Substitutions in a nanobody against a glucose-subfamily PTS IIA component

The target is the IIA component of a glucose-subfamily phosphotransferase system (PTS) from Bacillota, or possibly one domain of it.

Target sequence: MFNFFKKKEELKNNIVVNDDAIVAIADGQLIDVTTVPDPVFAEKMMGDSVAFTYDGDKVVLCSPANGELSVLFPTGHAFGITTKRGVELLVHCGVNTVEANGDGFTVLSKKQGDSVKAGDPIVEVDLKKLRAKYNMSTMLVVTNANAQTIQFIEPTTVKLGQSIIK

Starting nanobody, numbered sequentially along the chain: QVQLQESGGGLVQAGGSLRLSCAASGNSFEINALGWYRQAPGKEREFVAAINRKGLTFYADSVKGRFTISRDNAKNTVYLQMNSLKPEDTAVYYCASYLLRYWGQGTQVTVSS

Backbone model:
């Protein structure tokens, strides 16, 4: 099974989760965000958060939840999801990667304002290219919990669509 | 979509004060955490101060006690009050959307002795 560009499973993802779920955005390692070499993220200054790292030369980052793609930065290095419960989730790929000015990021078929389901592909990342200049840890930040209780699981290996909250 | 417009830079004598403003527009993600970086000639851009939408503030050690960041959420405007200015504060000051790592065009601050 492949998508048109990559023939990837993301166009055929079979992830069905409830509207309260928050899931891993790709296969990889969920890690403690405090190990990220950026004090804004490592100190959780903008909200409770976790980070991800990935193996391989590229990765497709998917929506962590059902909701709306409320922000999609034109460079593709960051996007935000607002869940049906009003929780705001920011995905920020890499440290200082806005400086890449879109080089190494390919925005896929979703557009800002679109409805999304957990696991819907959003951006493809050329990790091989970007690792030459950047730490490519990806941060998932709860920028607004909207009075919900959100507790992340402990660091572990994760699969796309696996719940990352307790 | 995010727009950041800095103002208030200029020439000031050492020991003086200056107030920078940043008018911001964008959605709640883009303007959640705002603040300032600066870049002096021949140096890398460095963090100065940040404020989130709940009013929590963060400062670089080099400016603590001299600079105060504040925010008017009704106007989506962030201010940097810079007191006791020193020649080493000379830089271009950039307003920033910190979670998206996005900057404005910058405003020049020059501190003369």
């Amino acid at each position: 099974m492949f998508n048109f560009f990559k023939k990837k499973e993301e166009l055929k993802n079979n992830i069905v989760v409830n509207d309260d779920a928050i899931v891993a955005i790709a296969d990889g390692q969920l890690i403690d965000v405090t190990t990220v070499p950026d004090p804004v993220f490592a100190e959780k200054m903008m909200g409770d958060s976790v980070a991800f790292t990935y193996d391989g030369d590229k990765v497709v980052l998917c929506s962590p939840a059902n909701g709306e793609l409320s922000v999609l930065f034109p460079t593709g290095h960051a996007f935000g999801i607002t869940t049906k419960r009003g929780v705001e989730l920011l995905v920020h790929c890499g440290v200082n990667t806005v400086e890449a000015n879109g080089d190494g990021f390919t925005v896929l078929s979703k557009k800002q304002g679109d409805s999304v389901k957990a696991g819907d592909p959003i951006v493809e990342v050329d990790l091989k290219k970007l690792r030459a200049k950047y730490n490519m840890s990806t941060m998932l930040v709860v920028t607004n919990a909207n009075a919900q209780t959100i507790q992340f699981i402990e660091p572990t290996t994760v699969k796309l669509g696996q719940s990352i909250i307790k | 979509q995010v727009q950041l417009q800095e103002s208030g830079g200029g020439l000031v004598q050492a020991g003086g004060s200056l107030r920078l403003s940043c008018a911001a527009s964008g959605n709640s993600f883009e303007i959640n955490a705002l603040g300032w970086y600066r870049q002096a000639p021949g140096k890398e851009r460095e963090f100065v101060a940040a404020i989130n939408r709940k009013g929590l503030t963060f400062y670089a050690d080099s400016v603590k006690g001299r600079f105060t960041i504040s925010r008017d959420n009704a106007k989506n405007t962030v201010y940097l009050q810079m007191n006791s200015l020193k020649p080493e504060d000379t830089a271009v000051y950039y307003c920033a959307s910190y979670l998206l790592r996005y900057w404005g065009q910058g405003t020049q601050v020059t501190v003369s002795s």

Every structure and every effect on binding described here is a computed prediction, and none is measured.

The first candidate combines F58I and L100F, and ranks about level with the starting nanobody. In the binder's CDR2, Ile58 keeps the contact with target Met45 and adds Pro39, Val40 and Glu43. In CDR3, Phe100 still lies against target Phe73 and reaches Ala78 and Leu90, but the backbone hydrogen bond to His77 is gone, as is the bond from binder Arg53 to the backbone of target Thr143. Gains and losses may cancel, and the starting sequence remains the working design.

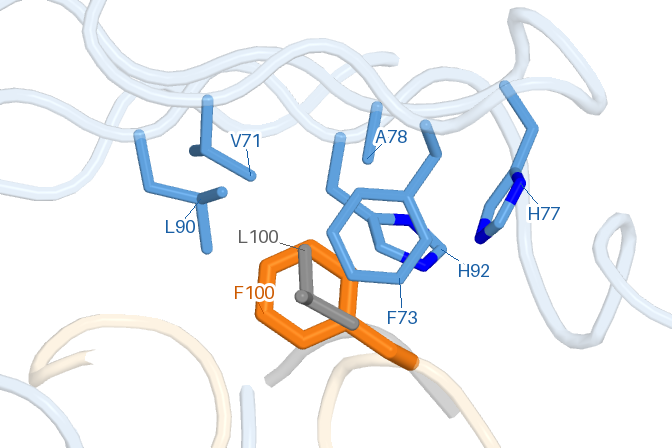
L100F near target Phe73, His77, Ala78 and Leu90, with the old side chain in gray, the new one in orange and target residues in blue. Throughout, dashed lines are the polar contacts of just the one model drawn; some don't hold up in repeat predictions, and the text doesn't count them.

With L99T and R101L, both in CDR3, predicted binding is essentially unchanged. Binder Leu99 sits against target Phe41, Met46 and Leu90, and the smaller threonine keeps only the latter two. Leu101 retains the arginine's contact with target Val98 but cannot form its salt bridge with Asp38, which suggests that this bridge is dispensable.

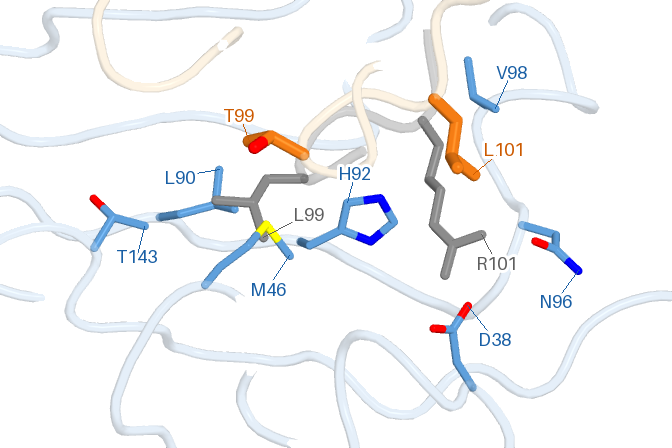
L99T and R101L beside target Asp38, Met46, Leu90 and Val98.

L99M makes no appreciable difference to the ranking. The flexible methionine covers the same three target residues as leucine and extends to Val141, so one hydrophobic side chain appears to stand in for the other.

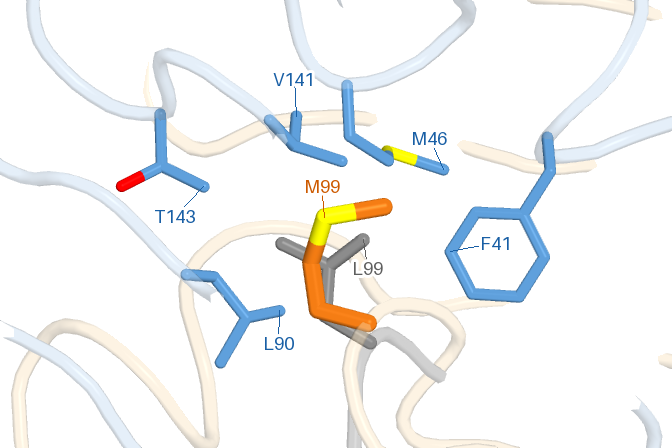
L99M among target Phe41, Met46, Leu90 and Val141.

The L99V candidate is a comparable predicted binder. The shorter valine holds target Met46 and Leu90 and trades Phe41 for Phe73, while binder Tyr102 leaves Phe73.

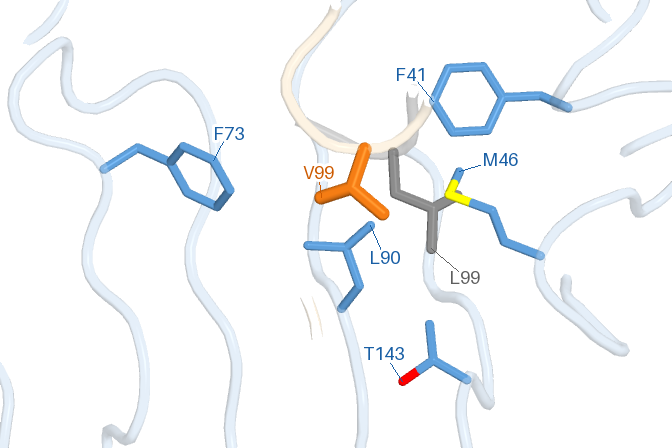
L99V with target Phe41, Met46, Phe73 and Leu90.

L99I also ranks on a par with the working design. Isoleucine touches target Thr143 in place of Phe41 and again keeps Met46 and Leu90. These two nonpolar contacts are common to every version of position 99 so far, and the exact shape that supplies them seems to matter little. None of these substitutions is kept.

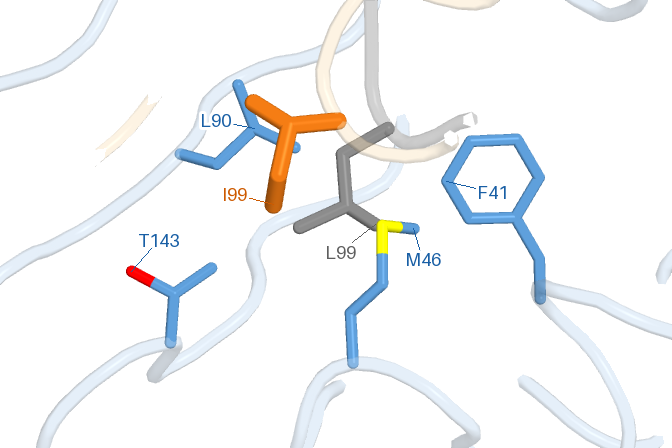
L99I with target Phe41, Met46, Leu90 and Thr143.

Pairing F29H in CDR1 with N52Y in CDR2 gives a far poorer predicted binder, for which no reliable binding arrangement emerges. Binder Phe29 had covered a broad patch of target strands, including Val71, Gly80, Leu89 and Leu90, whereas Asn52 only grazed Met45 and Met46. A polar histidine may suit that patch badly, or tyrosine may be too large at position 52; the two effects cannot be separated.

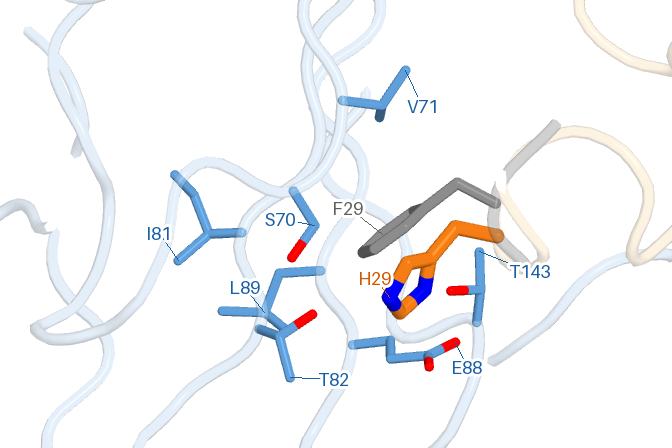
F29H, laid onto the earlier design's pose, near target Ser70, Val71, Glu88 and Leu89.

S28I, in CDR1, ranks far better and becomes the working design. The serine's hydrogen bond to target Glu88 gives way to packing against the same residue, and the nanobody shifts on the target. Binder Asn27 now meets target Val71, Glu30 meets Phe73, and Phe29 exchanges Glu88 for Thr143. Binder Ala33 loses its packing on target Met46, and Arg53 its hydrogen bond. The benefit plausibly comes from this reseating of CDR1 more than from the isoleucine's own contact.

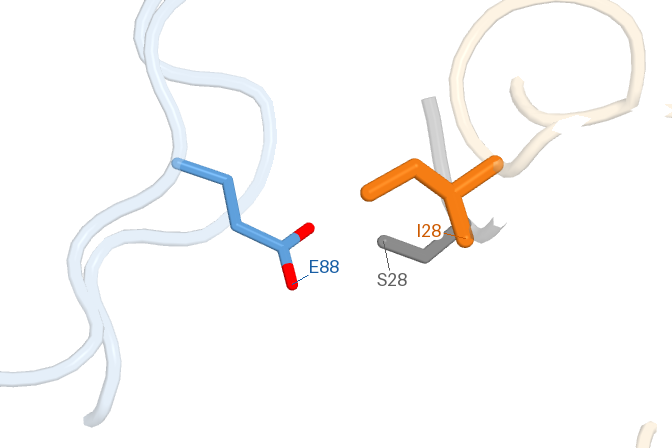
S28I beside target Glu88.

With N52D, the nanobody is a far poorer predicted binder and has no dependable pose. In the shifted complex, binder Asn52 forms a hydrogen bond with the backbone of target Met45. Aspartate is almost the same size, but it is negatively charged and lacks the amide's hydrogen bond donor, and either difference could be responsible.

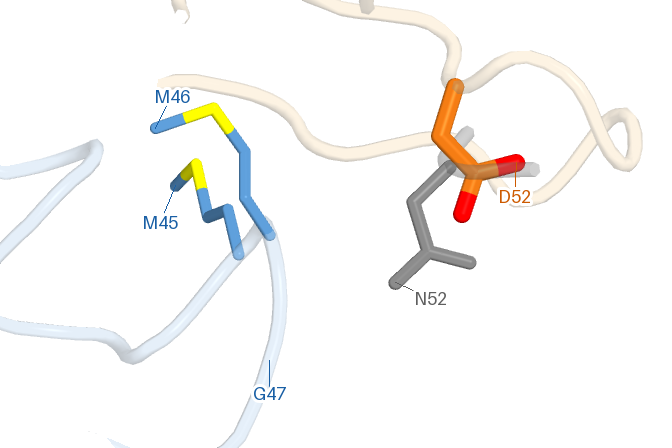
N52D near target Met45, Met46 and Gly47.

A33L together with K54G ranks better, and both are carried forward. Ala33, in the binder's CDR1, hardly reached target Met45 and Met46, whereas leucine rests against both and against Val40. In CDR2, Gly54 gives up the lysine's hydrogen bond to target Asn144 and makes no lasting contact. Fuller hydrophobic packing is an attractive explanation, although neither substitution is tested alone.

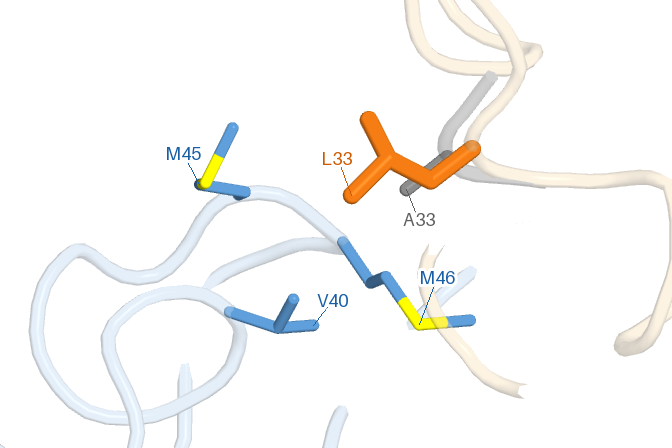
A33L facing target Val40, Met45 and Met46.

The L33F candidate ranks far worse. Phenylalanine touches the same three target residues as leucine, but its neighbors move: binder Phe29 leaves target Phe73 and Thr143 for Ser70 and Glu88, and binder Asn32 passes from Met46 to Thr143. The rigid ring may be too bulky to fit without displacing CDR1.

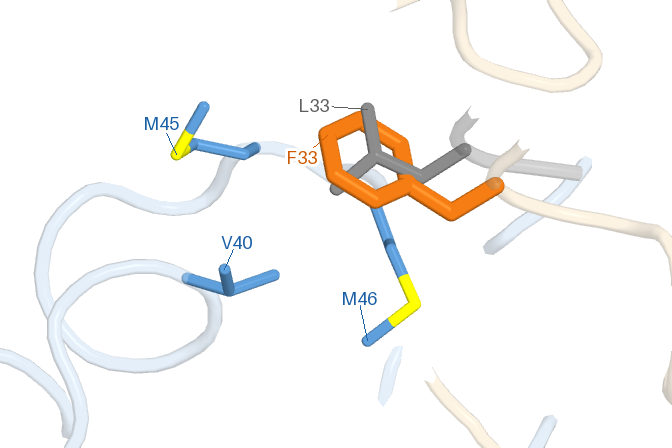
L33F facing target Val40, Met45 and Met46.

N52D, now made in the design carrying Leu33 and Gly54, again yields a far poorer predicted binder. The aspartate only brushes target Met45, and the hydrogen bond to its backbone is lost. The same result in two backgrounds supports a need for the neutral amide here.

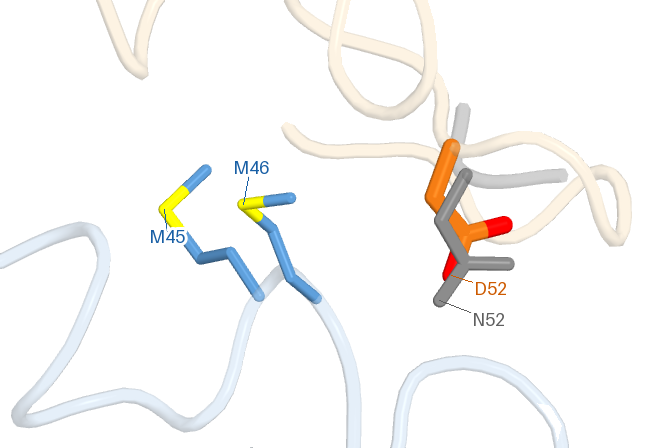
N52D beside target Met45 and Met46.

Y98L, in CDR3, produces a better predicted binder and joins the working design. The tyrosine makes only marginal contact with target Val40, and the leucine equally marginal contact with Val40 and Met45. These contacts do not account for the gain.

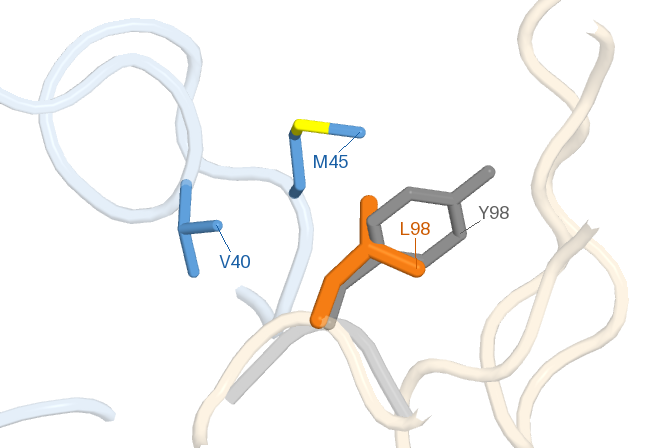
Y98L near target Val40 and Met45.

Next, L33Y ranks far worse than the working design. Tyrosine still lies against target Val40, Met45 and Met46, so the contacts offer no explanation. Since phenylalanine fares similarly, the aromatic ring is a likelier cause than the hydroxyl group.

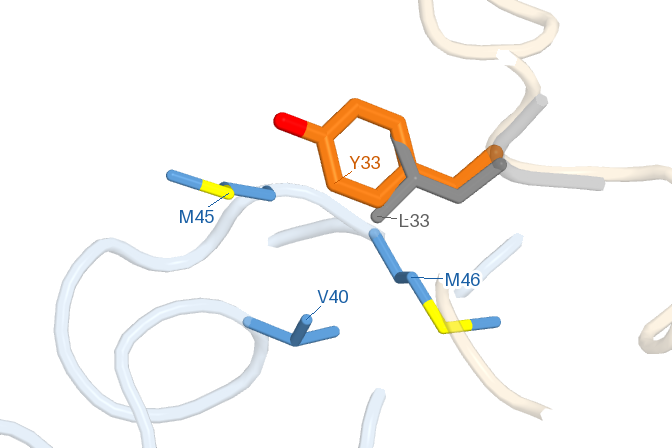
L33Y facing target Val40, Met45 and Met46.

Combining the reversion L98Y with L99K results in a far poorer predicted binder. Binder Tyr98 forms hydrogen bonds with target His77 and His92, and Lys99 gains a salt bridge with Asp38 and a hydrogen bond to Asn96. The lysine lies along target Val40 and Phe41 but abandons Met46 and Leu90. The new polar contacts apparently fail to repay the lost packing, though this pair alone cannot apportion the loss.

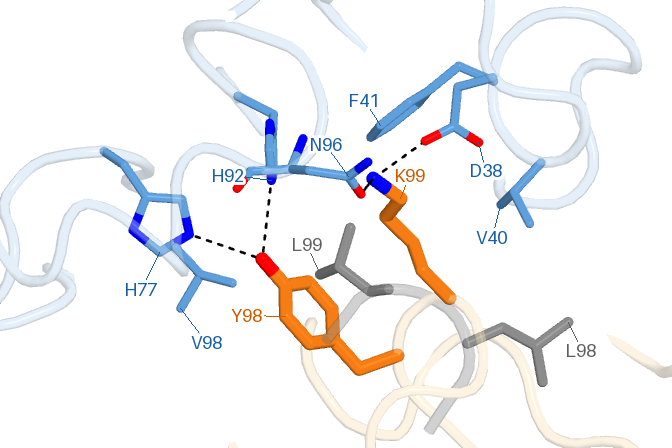
L99K and L98Y among target Asp38, Phe41, His77, His92 and Asn96.

L99K on its own ranks far worse, so the lysine is sufficient for a large loss. It again reaches target Asp38 and touches Val40, Phe41 and Met46, but not Leu90, which every tolerated residue at position 99 contacts. Losing that contact and bringing a charge into a hydrophobic site probably outweigh the salt bridge.

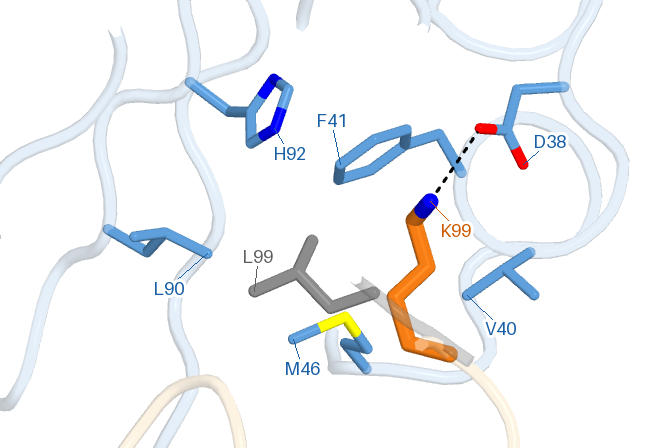
L99K with target Asp38, Phe41, Met46 and Leu90.

F29L leaves the ranking much as it was and is not adopted. Leucine keeps target Val71, Phe73 and Leu90 while giving up Gly80, Leu89 and Thr143. Covering this nonpolar core seems to be enough, with no need for an aromatic ring.

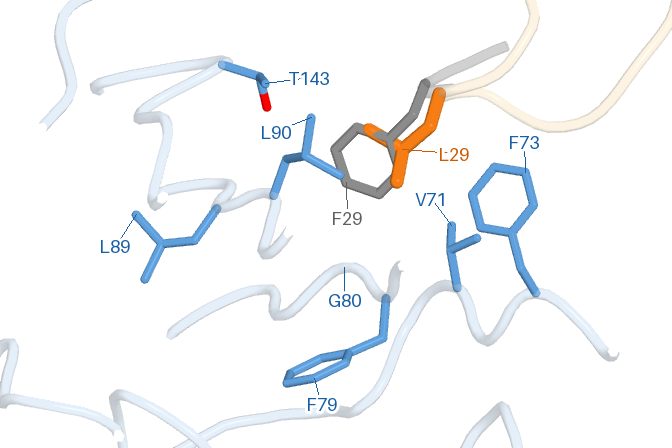
F29L against target Val71, Phe73 and Leu90.

The candidate with F58W and L100V is neither a better nor a poorer predicted binder, and the working design stands. Binder Trp58 rests on target Met45 as phenylalanine did. Val100 sits against target Phe73, which leucine only skimmed, and binder Leu99 adds target His92. Both substituted positions appear to accept hydrophobic side chains of varied size.

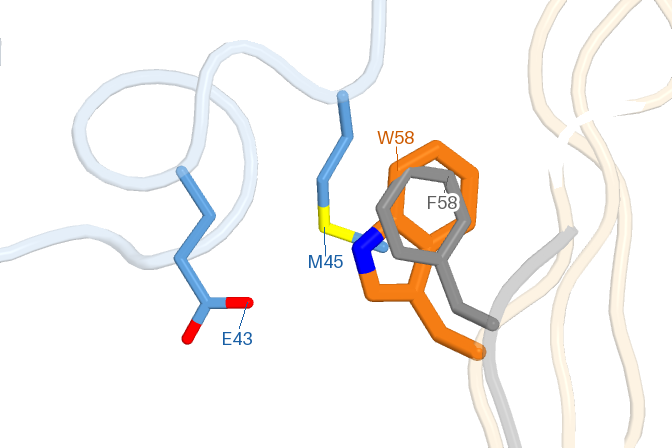
F58W near target Glu43 and Met45.

F29S with L99K ranks far worse, and no credible pose is found. The pair removes the two binder side chains that meet on target Leu90. Serine is presumably too small and polar to replace Phe29, but L99K already causes a large loss, so the serine's share is unknown.

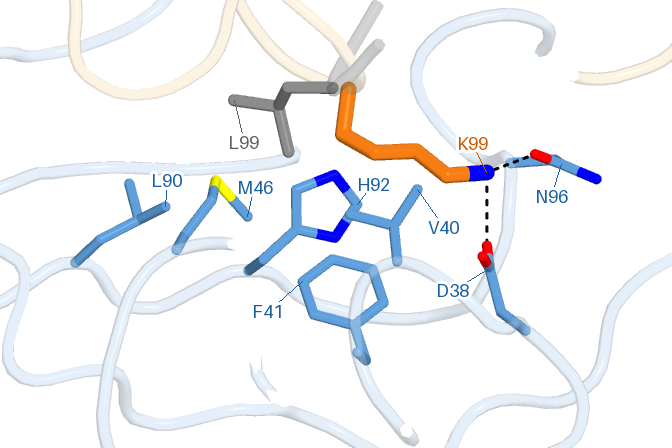
L99K near target Asp38, Phe41, Met46 and Leu90.

The best design overall carries S28I, A33L, K54G and Y98L. It is a far better predicted binder than the starting nanobody, and its interface is modelled with confidence.

Final sequence: QVQLQESGGGLVQAGGSLRLSCAASGNIFEINLLGWYRQAPGKEREFVAAINRGGLTFYADSVKGRFTISRDNAKNTVYLQMNSLKPEDTAVYYCASLLLRYWGQGTQVTVSS

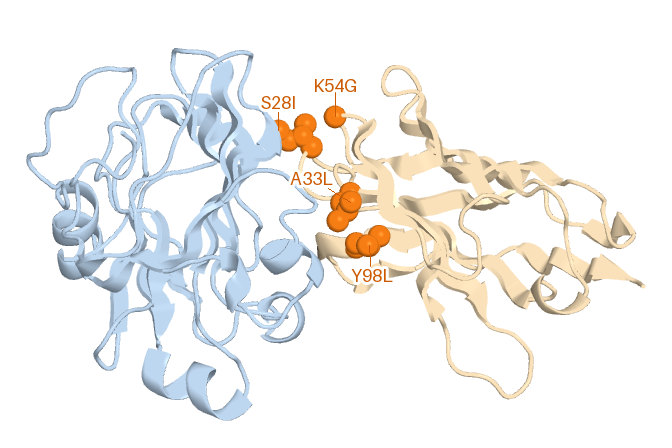
The whole final complex, with the target in pale blue, the binder in pale orange and side chains that differ from the start as orange spheres.

On this target, the predictions favor hydrophobic coverage of two adjoining surfaces. Binder position 29 covers target Val71, Phe73 and Leu90 with phenylalanine or leucine, flanked by binder Asn27 and Glu30. Binder Leu33 covers target Val40, Met45 and Met46, with Asn32 and Phe58 alongside. Position 99 links the two surfaces through target Met46 and Leu90; leucine is retained there, and methionine, valine and isoleucine do as well in the starting background. The polar contact to preserve is the hydrogen bond from binder Asn52 to the backbone of target Met45. Isoleucine is preferred to serine at binder position 28, and leucine to tyrosine at 98, although neither makes a firm contact in the final complex. Gly54 is supported only in company with Leu33, and positions 58 and 100 tolerate the hydrophobic pairs tried.

The predictions disfavor aromatic rings at binder position 33, aspartate at 52 and lysine at 99, even when the lysine forms a salt bridge. Polar residues at 29 are suspect, although they are tested only alongside other substitutions.